The target was a bacterial copper chaperone, with this sequence: MEQIKMRINGMHCGKCVSSVETVLKAMPGVEVEKVEQGEAVIRRDPQAAPDEVIRDALAARGFDLVRSGG

The starting design was a 90-residue minibinder: PSEEEMIEKIVELVREKARNENLSEEEVDIVIAAAGYIVADESGLEEAKAFFKDRFERYVEKADSKVVNKAFIIAVRFAEEVLKELEAEQ

This is the structural model for those sequences.
Amino acid sequence: MEQIKMRINGMHCGKCVSSVETVLKAMPGVEVEKVEQGEAVIRRDPQAAPDEVIRDALAARGFDLVRSGG
Amino acid sequence: PSEEEMIEKIVELVREKARNENLSEEEVDIVIAAAGYIVADESGLEEAKAFFKDRFERYVEKADSKVVNKAFIIAVRFAEEVLKELEAEQ
């Protein structure tokens, strides 16, 4: 598993932070380390949870993944 | 309503949405489990959350990761829709 730091637009309040955390925690191959306003840090298996899937899952809840990387 | 009644309601709402998507039976099962977990977690329904989480994990163990990922993205969208519908009933 590898650590990824993400910048996420649309995450403006505590409820939004909780929503992002729920999606990421539910995602197979993803462990959530931290979720704050505009930012999340996760560990993920790149085979189970590739960048495209993470981006599309967040977008499905209205959150725009702007930047990701270690 | 009891958590059992809420589980049934959530399943019904998600299944109805899934009928509008050209999905296999395996994909529908995964969508219901994943969306139900998200809805229950955000609704504070701890028993329902455990019910859906257990089923989602069982499907993930059996299914191909591409199938799971496709279904999960759909489930996230449905969960948002169901949450809005449940809030509108308040």
């Amino acid at each position: 598993m590898e650590q990824i730091k993400m910048r996420i637009n649309g995450m403006h309040c505590g409820k939004c932070v909780s929503s992002v955390e729920t999606v990421l925690k539910a995602m197979p191959g993803v462990e959530v380390e931290k979720v704050e306003q505009g930012e999340a840090v996760i560990r993920r298996d790149p085979q189970a949870a590739p960048d495209e899937v993470i981006r599309d899952a967040l977008a499905a809840r209205g959150f725009d993944l702007v930047r990701s990387g270690g | 309503p009891s958590e059992e009644e809420m589980i049934e309601k959530i399943v019904e709402l998600v299944r109805e949405k899934a009928r509008n998507e050209n999905l296999s039976e395996e994909e529908v099962d995964i969508v219901i489990a994943a969306a139900g977990y998200i809805v229950a977690d955000e609704s504070g329904l701890e028993e329902a959350k455990a019910f859906f989480k257990d089923r989602f994990e069982r499907y993930v163990e059996k299914a191909d990761s591409k199938v799971v990922n496709k279904a999960f993205i759909i489930a996230v969208r449905f969960a948002e829709e169901v949450l809005k519908e449940l809030e509108a009933e308040q």

The site was mostly helical. On the target, Val23, Ala26, Met27, Pro28, Val53, Ala57 and Ala60 formed a nonpolar patch, bordered by Ser19, Thr22, Asp56 and Arg61. The binder laid helix 4 across the patch, with helix 2 beside the target's Thr22 and helix 3 against its Pro28. All structures and binding outcomes here were computed, and none was measured.

Round one changed the binder's phenylalanine 56 to asparagine and isoleucine 73 to phenylalanine. What that did, basically, was cut predicted binding sharply relative to the template, our best design so far. Phe56 had rested on the target's Pro28, and Ile73 on its Val53 and Asp56. The variant could not be placed reliably. Lost nonpolar contact or added bulk might have been responsible, and we kept neither mutation.

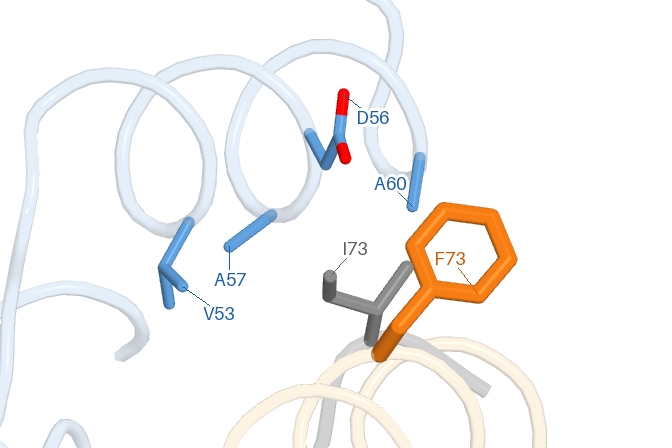
Isoleucine 73 to phenylalanine, with the old side chain gray, the new one orange, and target Val53, Asp56, Ala57 and Ala60 blue. Throughout, dashed lines are the polar contacts of just the one model drawn; the text counts only contacts that most of the models share.

Round two, isoleucine 38 to tryptophan with leucine 83 to isoleucine: a far worse predicted binder. Ile38, on helix 2, had sat against the target's Thr22, while Leu83 only grazed its Arg61. No dependable complex emerged. Perhaps tryptophan was too large, but the mutations were not separated, and the template stood.

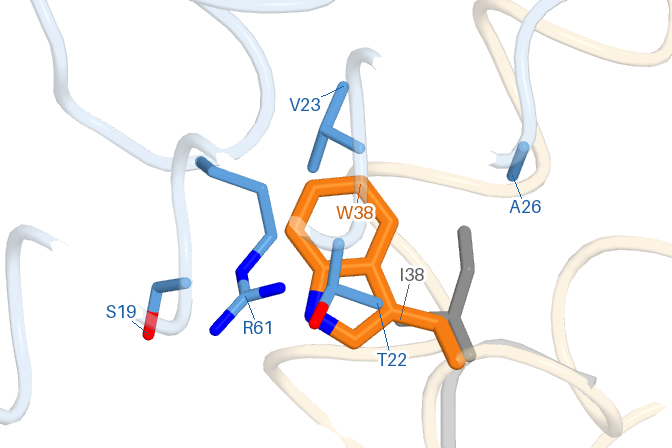
Isoleucine 38 to tryptophan, laid onto the earlier pose, near target Ser19, Thr22, Val23, Ala26 and Arg61.

The change in round three: phenylalanine 72 to leucine and glutamate 80 to arginine. The modelled hold on the target: far looser. Phe72 had covered the target's Val23, Ala26, Met27 and Ala57, and Glu80 had formed a salt bridge with its Arg61. Leucine offered less surface and arginine could repel Arg61, but without a trustworthy pose either explanation was a guess. Both mutations were dropped.

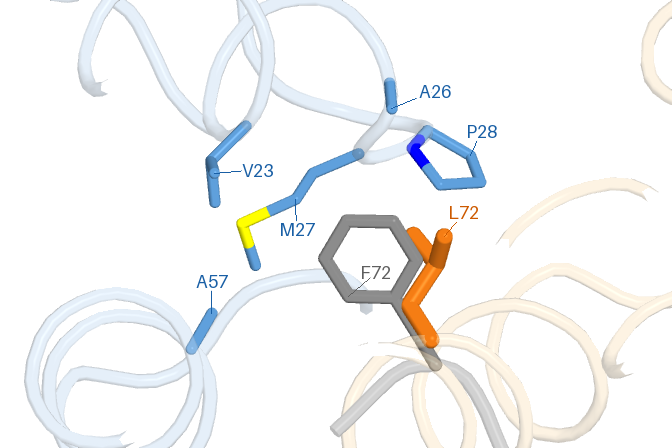
Phenylalanine 72 to leucine, with target Val23, Ala26, Met27, Pro28 and Ala57.

Round four took asparagine 69 to glutamine and isoleucine 73 to valine. Should these be adopted, the prediction ran, the target would be held far more tightly. Asn69 had hydrogen-bonded to the backbone of the target's Ala48 and touched its Val53. The longer glutamine also bonded to the target's Gln47 backbone and lay against Ala48 and Pro50. Val73 kept the target's Asp56 but let go of Val53, and the binder's Val68 and Phe72 settled onto the target's Pro28. This became the template.

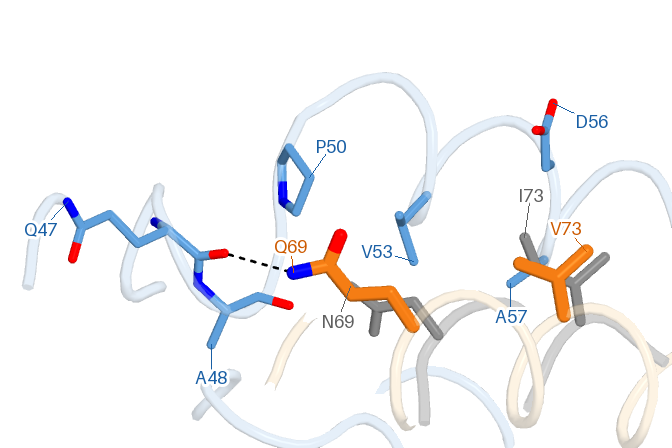
Asparagine 69 to glutamine and isoleucine 73 to valine, with target Gln47, Ala48, Pro50, Val53 and Asp56.

In round five, with alanine 79 to serine, the computed interaction gained strength over the template. Alanine had made no lasting contact, whereas serine's hydroxyl hydrogen-bonded to the target's Arg61, as did the backbone of the binder's Val76. That apparently outweighed the hydrogen bonds helix 2 lost to the target's Ser19 and Thr22. Ser79 was carried forward.

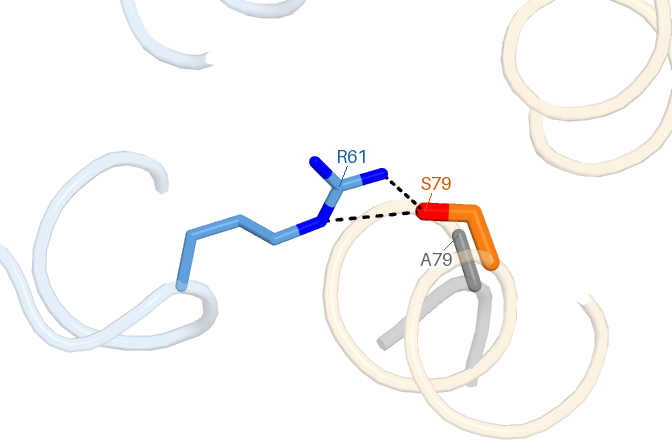
Alanine 79 to serine, beside target Arg61.

Round six turned tyrosine 37 to lysine. What this did, basically, was leave predicted binding about where it was. The tyrosine had leaned on the target's Ala26, and lysine merely brushed that residue and Lys25, so the ring seemed to contribute little. The template stayed.

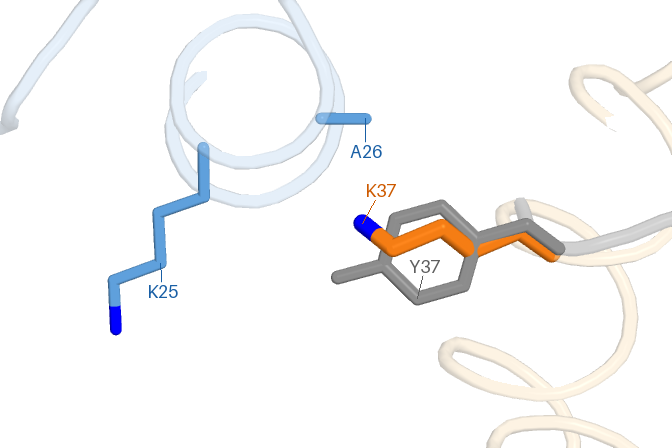
Tyrosine 37 to lysine, near target Lys25 and Ala26.

Round seven, valine 68 to proline: a much worse binder in the prediction. Both residues only skimmed the target's Pro28. Farther along helix 4, however, Val76 and Ser79 lost their hydrogen bonds to the target's Arg61, although contacts with its Thr22 and Ala48 were gained. Proline, rigid and lacking a backbone amide hydrogen, may have shifted the helix. We kept valine.

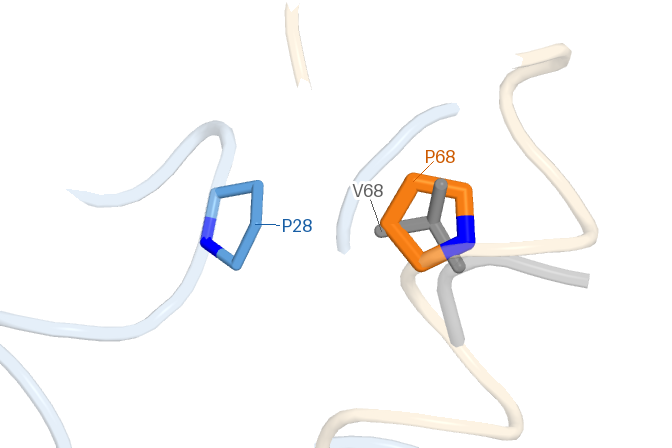
Valine 68 to proline, beside target Pro28.

The change in round eight: aspartate 41 to glutamate. The expected hold: neither noticeably tighter nor looser. The extra carbon let this helix 2 side chain rest on the target's Thr22, which aspartate had hardly reached, but the contact seemed worth little. Aspartate remained.

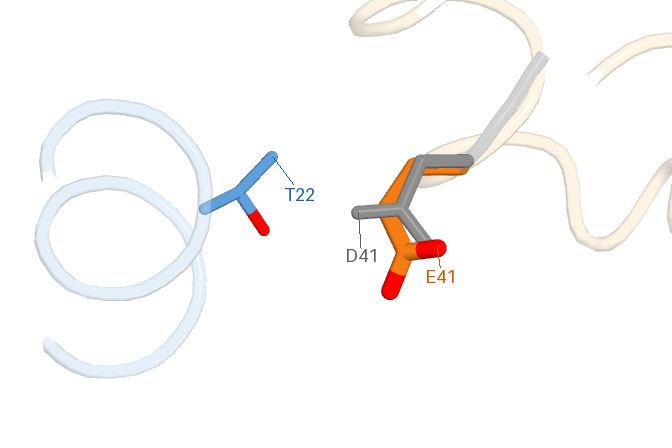
Aspartate 41 to glutamate, beside target Thr22.

Round nine paired tyrosine 37 to leucine with glutamate 80 to glycine. Were they adopted, the target was predicted to be held more tightly. Both direct contacts actually faded, at the target's Ala26 and Arg61 respectively, and the binder's Val76 lost its backbone bond to Arg61. But the binder's Ile38 regained the target's Thr22, and Glu42 again hydrogen-bonded to the target's Ser19. The gain may therefore have come from a better-seated helix 2. Both mutations entered the template, with neither credited alone.

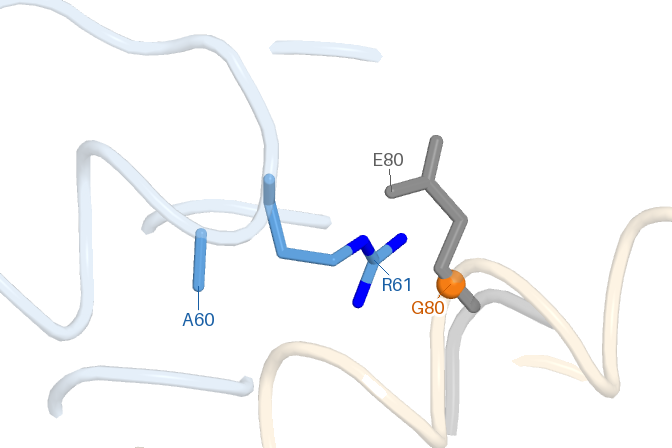
Glutamate 80 to glycine, near target Ala60 and Arg61.

In round ten, returning glutamine 69 to asparagine, the modelled interaction roughly kept the template's strength. Asparagine retained the target's Ala48 backbone and Val53 while giving up Gln47 and Pro50. That suggested Val73 had mattered more in round four, though the background had since changed. Glutamine stayed.

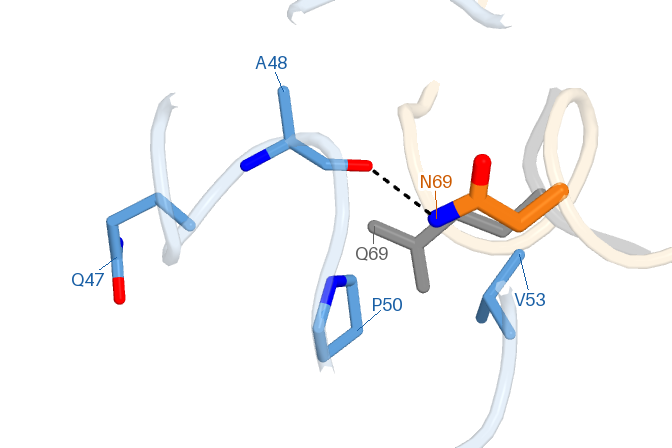
Glutamine 69 to asparagine, with target Gln47, Ala48, Pro50 and Val53.

What aspartate 41 to glycine did in round eleven was leave computed binding essentially unchanged. Asp41 had been touching the target's Thr22 and forming a salt bridge with its Lys25, and glycine surrendered nearly all of that. Surface salt bridges compete with water, which might explain the indifference. The template was retained.

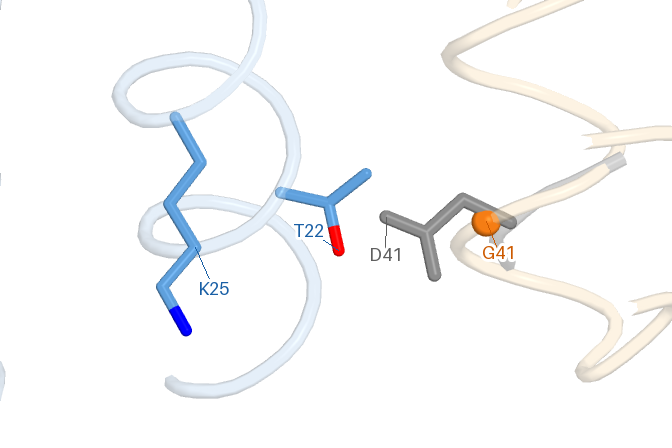
Aspartate 41 to glycine, near target Thr22 and Lys25.

Round twelve, serine 79 to glutamate: a far weaker predicted binder. The hydrogen bond to the target's Arg61 became a salt bridge, which sounded attractive. Yet the binder's Ile38 lost the target's Thr22, and Glu42 lost the target's Ser19. Possibly the larger, charged side chain competed with Glu42 for the arginine and displaced helix 2. We kept serine.

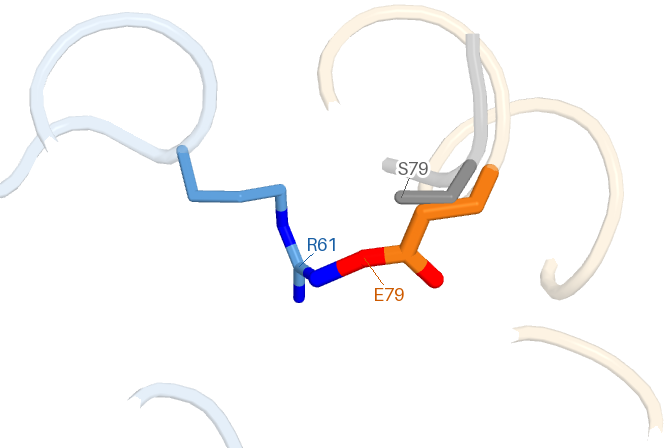
Serine 79 to glutamate, beside target Arg61.

The change in round thirteen: glutamine 69 to methionine and valine 76 to isoleucine. The predicted hold: looser. Methionine lay along the target's loop but lost the hydrogen bonds to Gln47 and Ala48. Isoleucine met the same target residues as valine, namely Val23, Ala57, Ala60 and Arg61. The missing bonds were a plausible cause, though crowding at 76 remained possible. Neither mutation was kept.

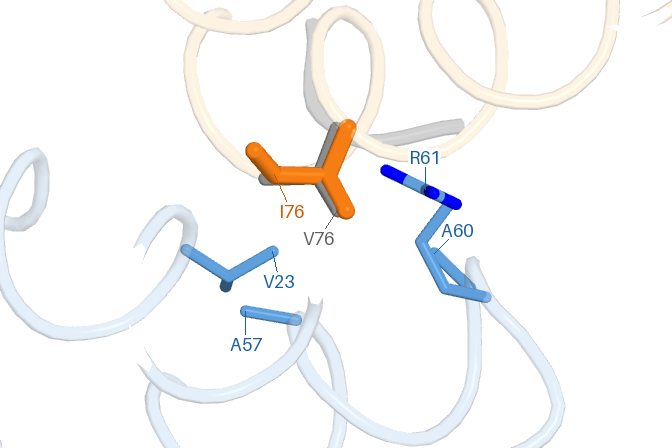
Valine 76 to isoleucine, with target Val23, Ala57, Ala60 and Arg61.

Round fourteen brought leucine 37 to proline and isoleucine 38 to threonine. Should they be adopted, the model said, the target would be held far more weakly. Position 37 lost its faint touch on the target's Ala26. Ile38 had covered the target's Thr22 and Ala26, whereas threonine only grazed Thr22 and Arg61, and the binder's Asp41 and Glu42 lost contacts too. Proline could have distorted helix 2, or threonine offered too little nonpolar surface. The template stood.

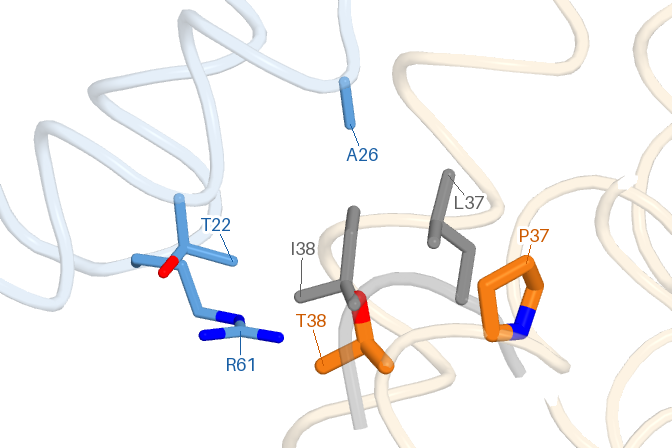
Isoleucine 38 to threonine and leucine 37 to proline, with target Thr22, Ala26 and Arg61.

In round fifteen, with phenylalanine 72 to tyrosine, the predicted interaction stayed about as strong as the template's. The ring kept its packing, and the hydroxyl added hydrogen bonds to the backbone of the target's Val23 and Met27. Those perhaps only repaid the cost of taking the hydroxyl out of water. Phenylalanine remained.

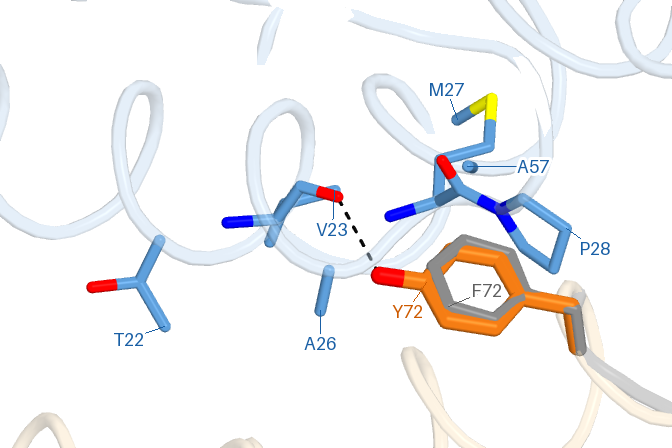
Phenylalanine 72 to tyrosine, with target Val23, Ala26, Met27, Pro28 and Ala57.

Round sixteen changed arginine 77 to serine and glutamate 87 to lysine. What they did, basically, was leave expected binding much as it was. Either residue at 77 scarcely reached the target's Ala60. At 87, a salt bridge with the target's Lys15 gave way to neighboring positive charges, so that pairing seemed dispensable. Neither mutation was adopted.

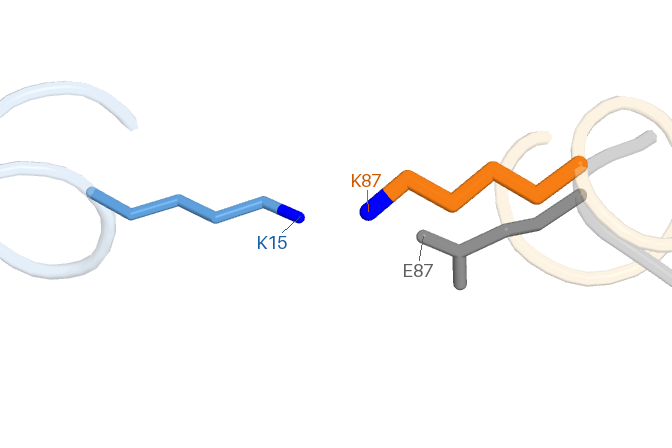
Glutamate 87 to lysine, beside target Lys15.

The best design was therefore the template from round nine, carrying Leu37, Gln69, Val73, Ser79 and Gly80, and predicted to bind far better than the start: PSEEEMIEKIVELVREKARNENLSEEEVDIVIAAAGLIVADESGLEEAKAFFKDRFERYVEKADSKVVQKAFVIAVRFSGEVLKELEAEQ

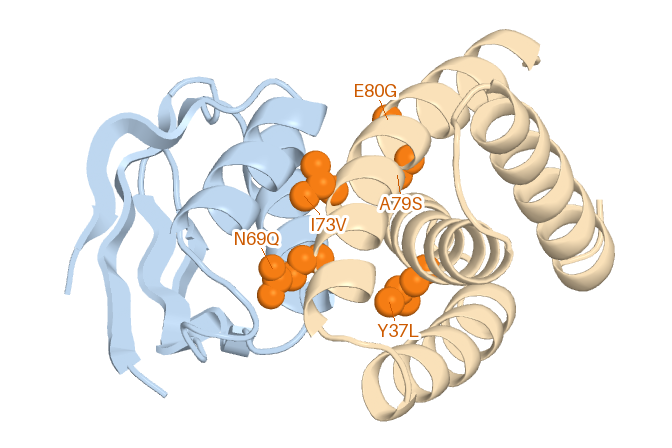
The final complex, with the target pale blue, the binder pale orange, and side chains that differ from the start as orange spheres.

So what did this target want? The predictions favored a nonpolar face on the binder's helix 4, with phenylalanine or tyrosine at 72 and compact valines at 73 and 76, supported by Ile38 and Phe56, although most of that evidence came from paired mutations. Around this core they favored an amide at 69 to bond with the target's loop backbone, a small hydroxyl at 79 for the target's Arg61, and Glu42, never itself varied, reaching the target's Ser19 and Arg61.

Binder positions 41, 77 and 87 were tolerant, and 37 did not seem to need its ring. The predictions argued against proline at 68 and glutamate at 79 and, less certainly, against proline at 37, bulky aromatics at 38 or 73, and arginine at 80.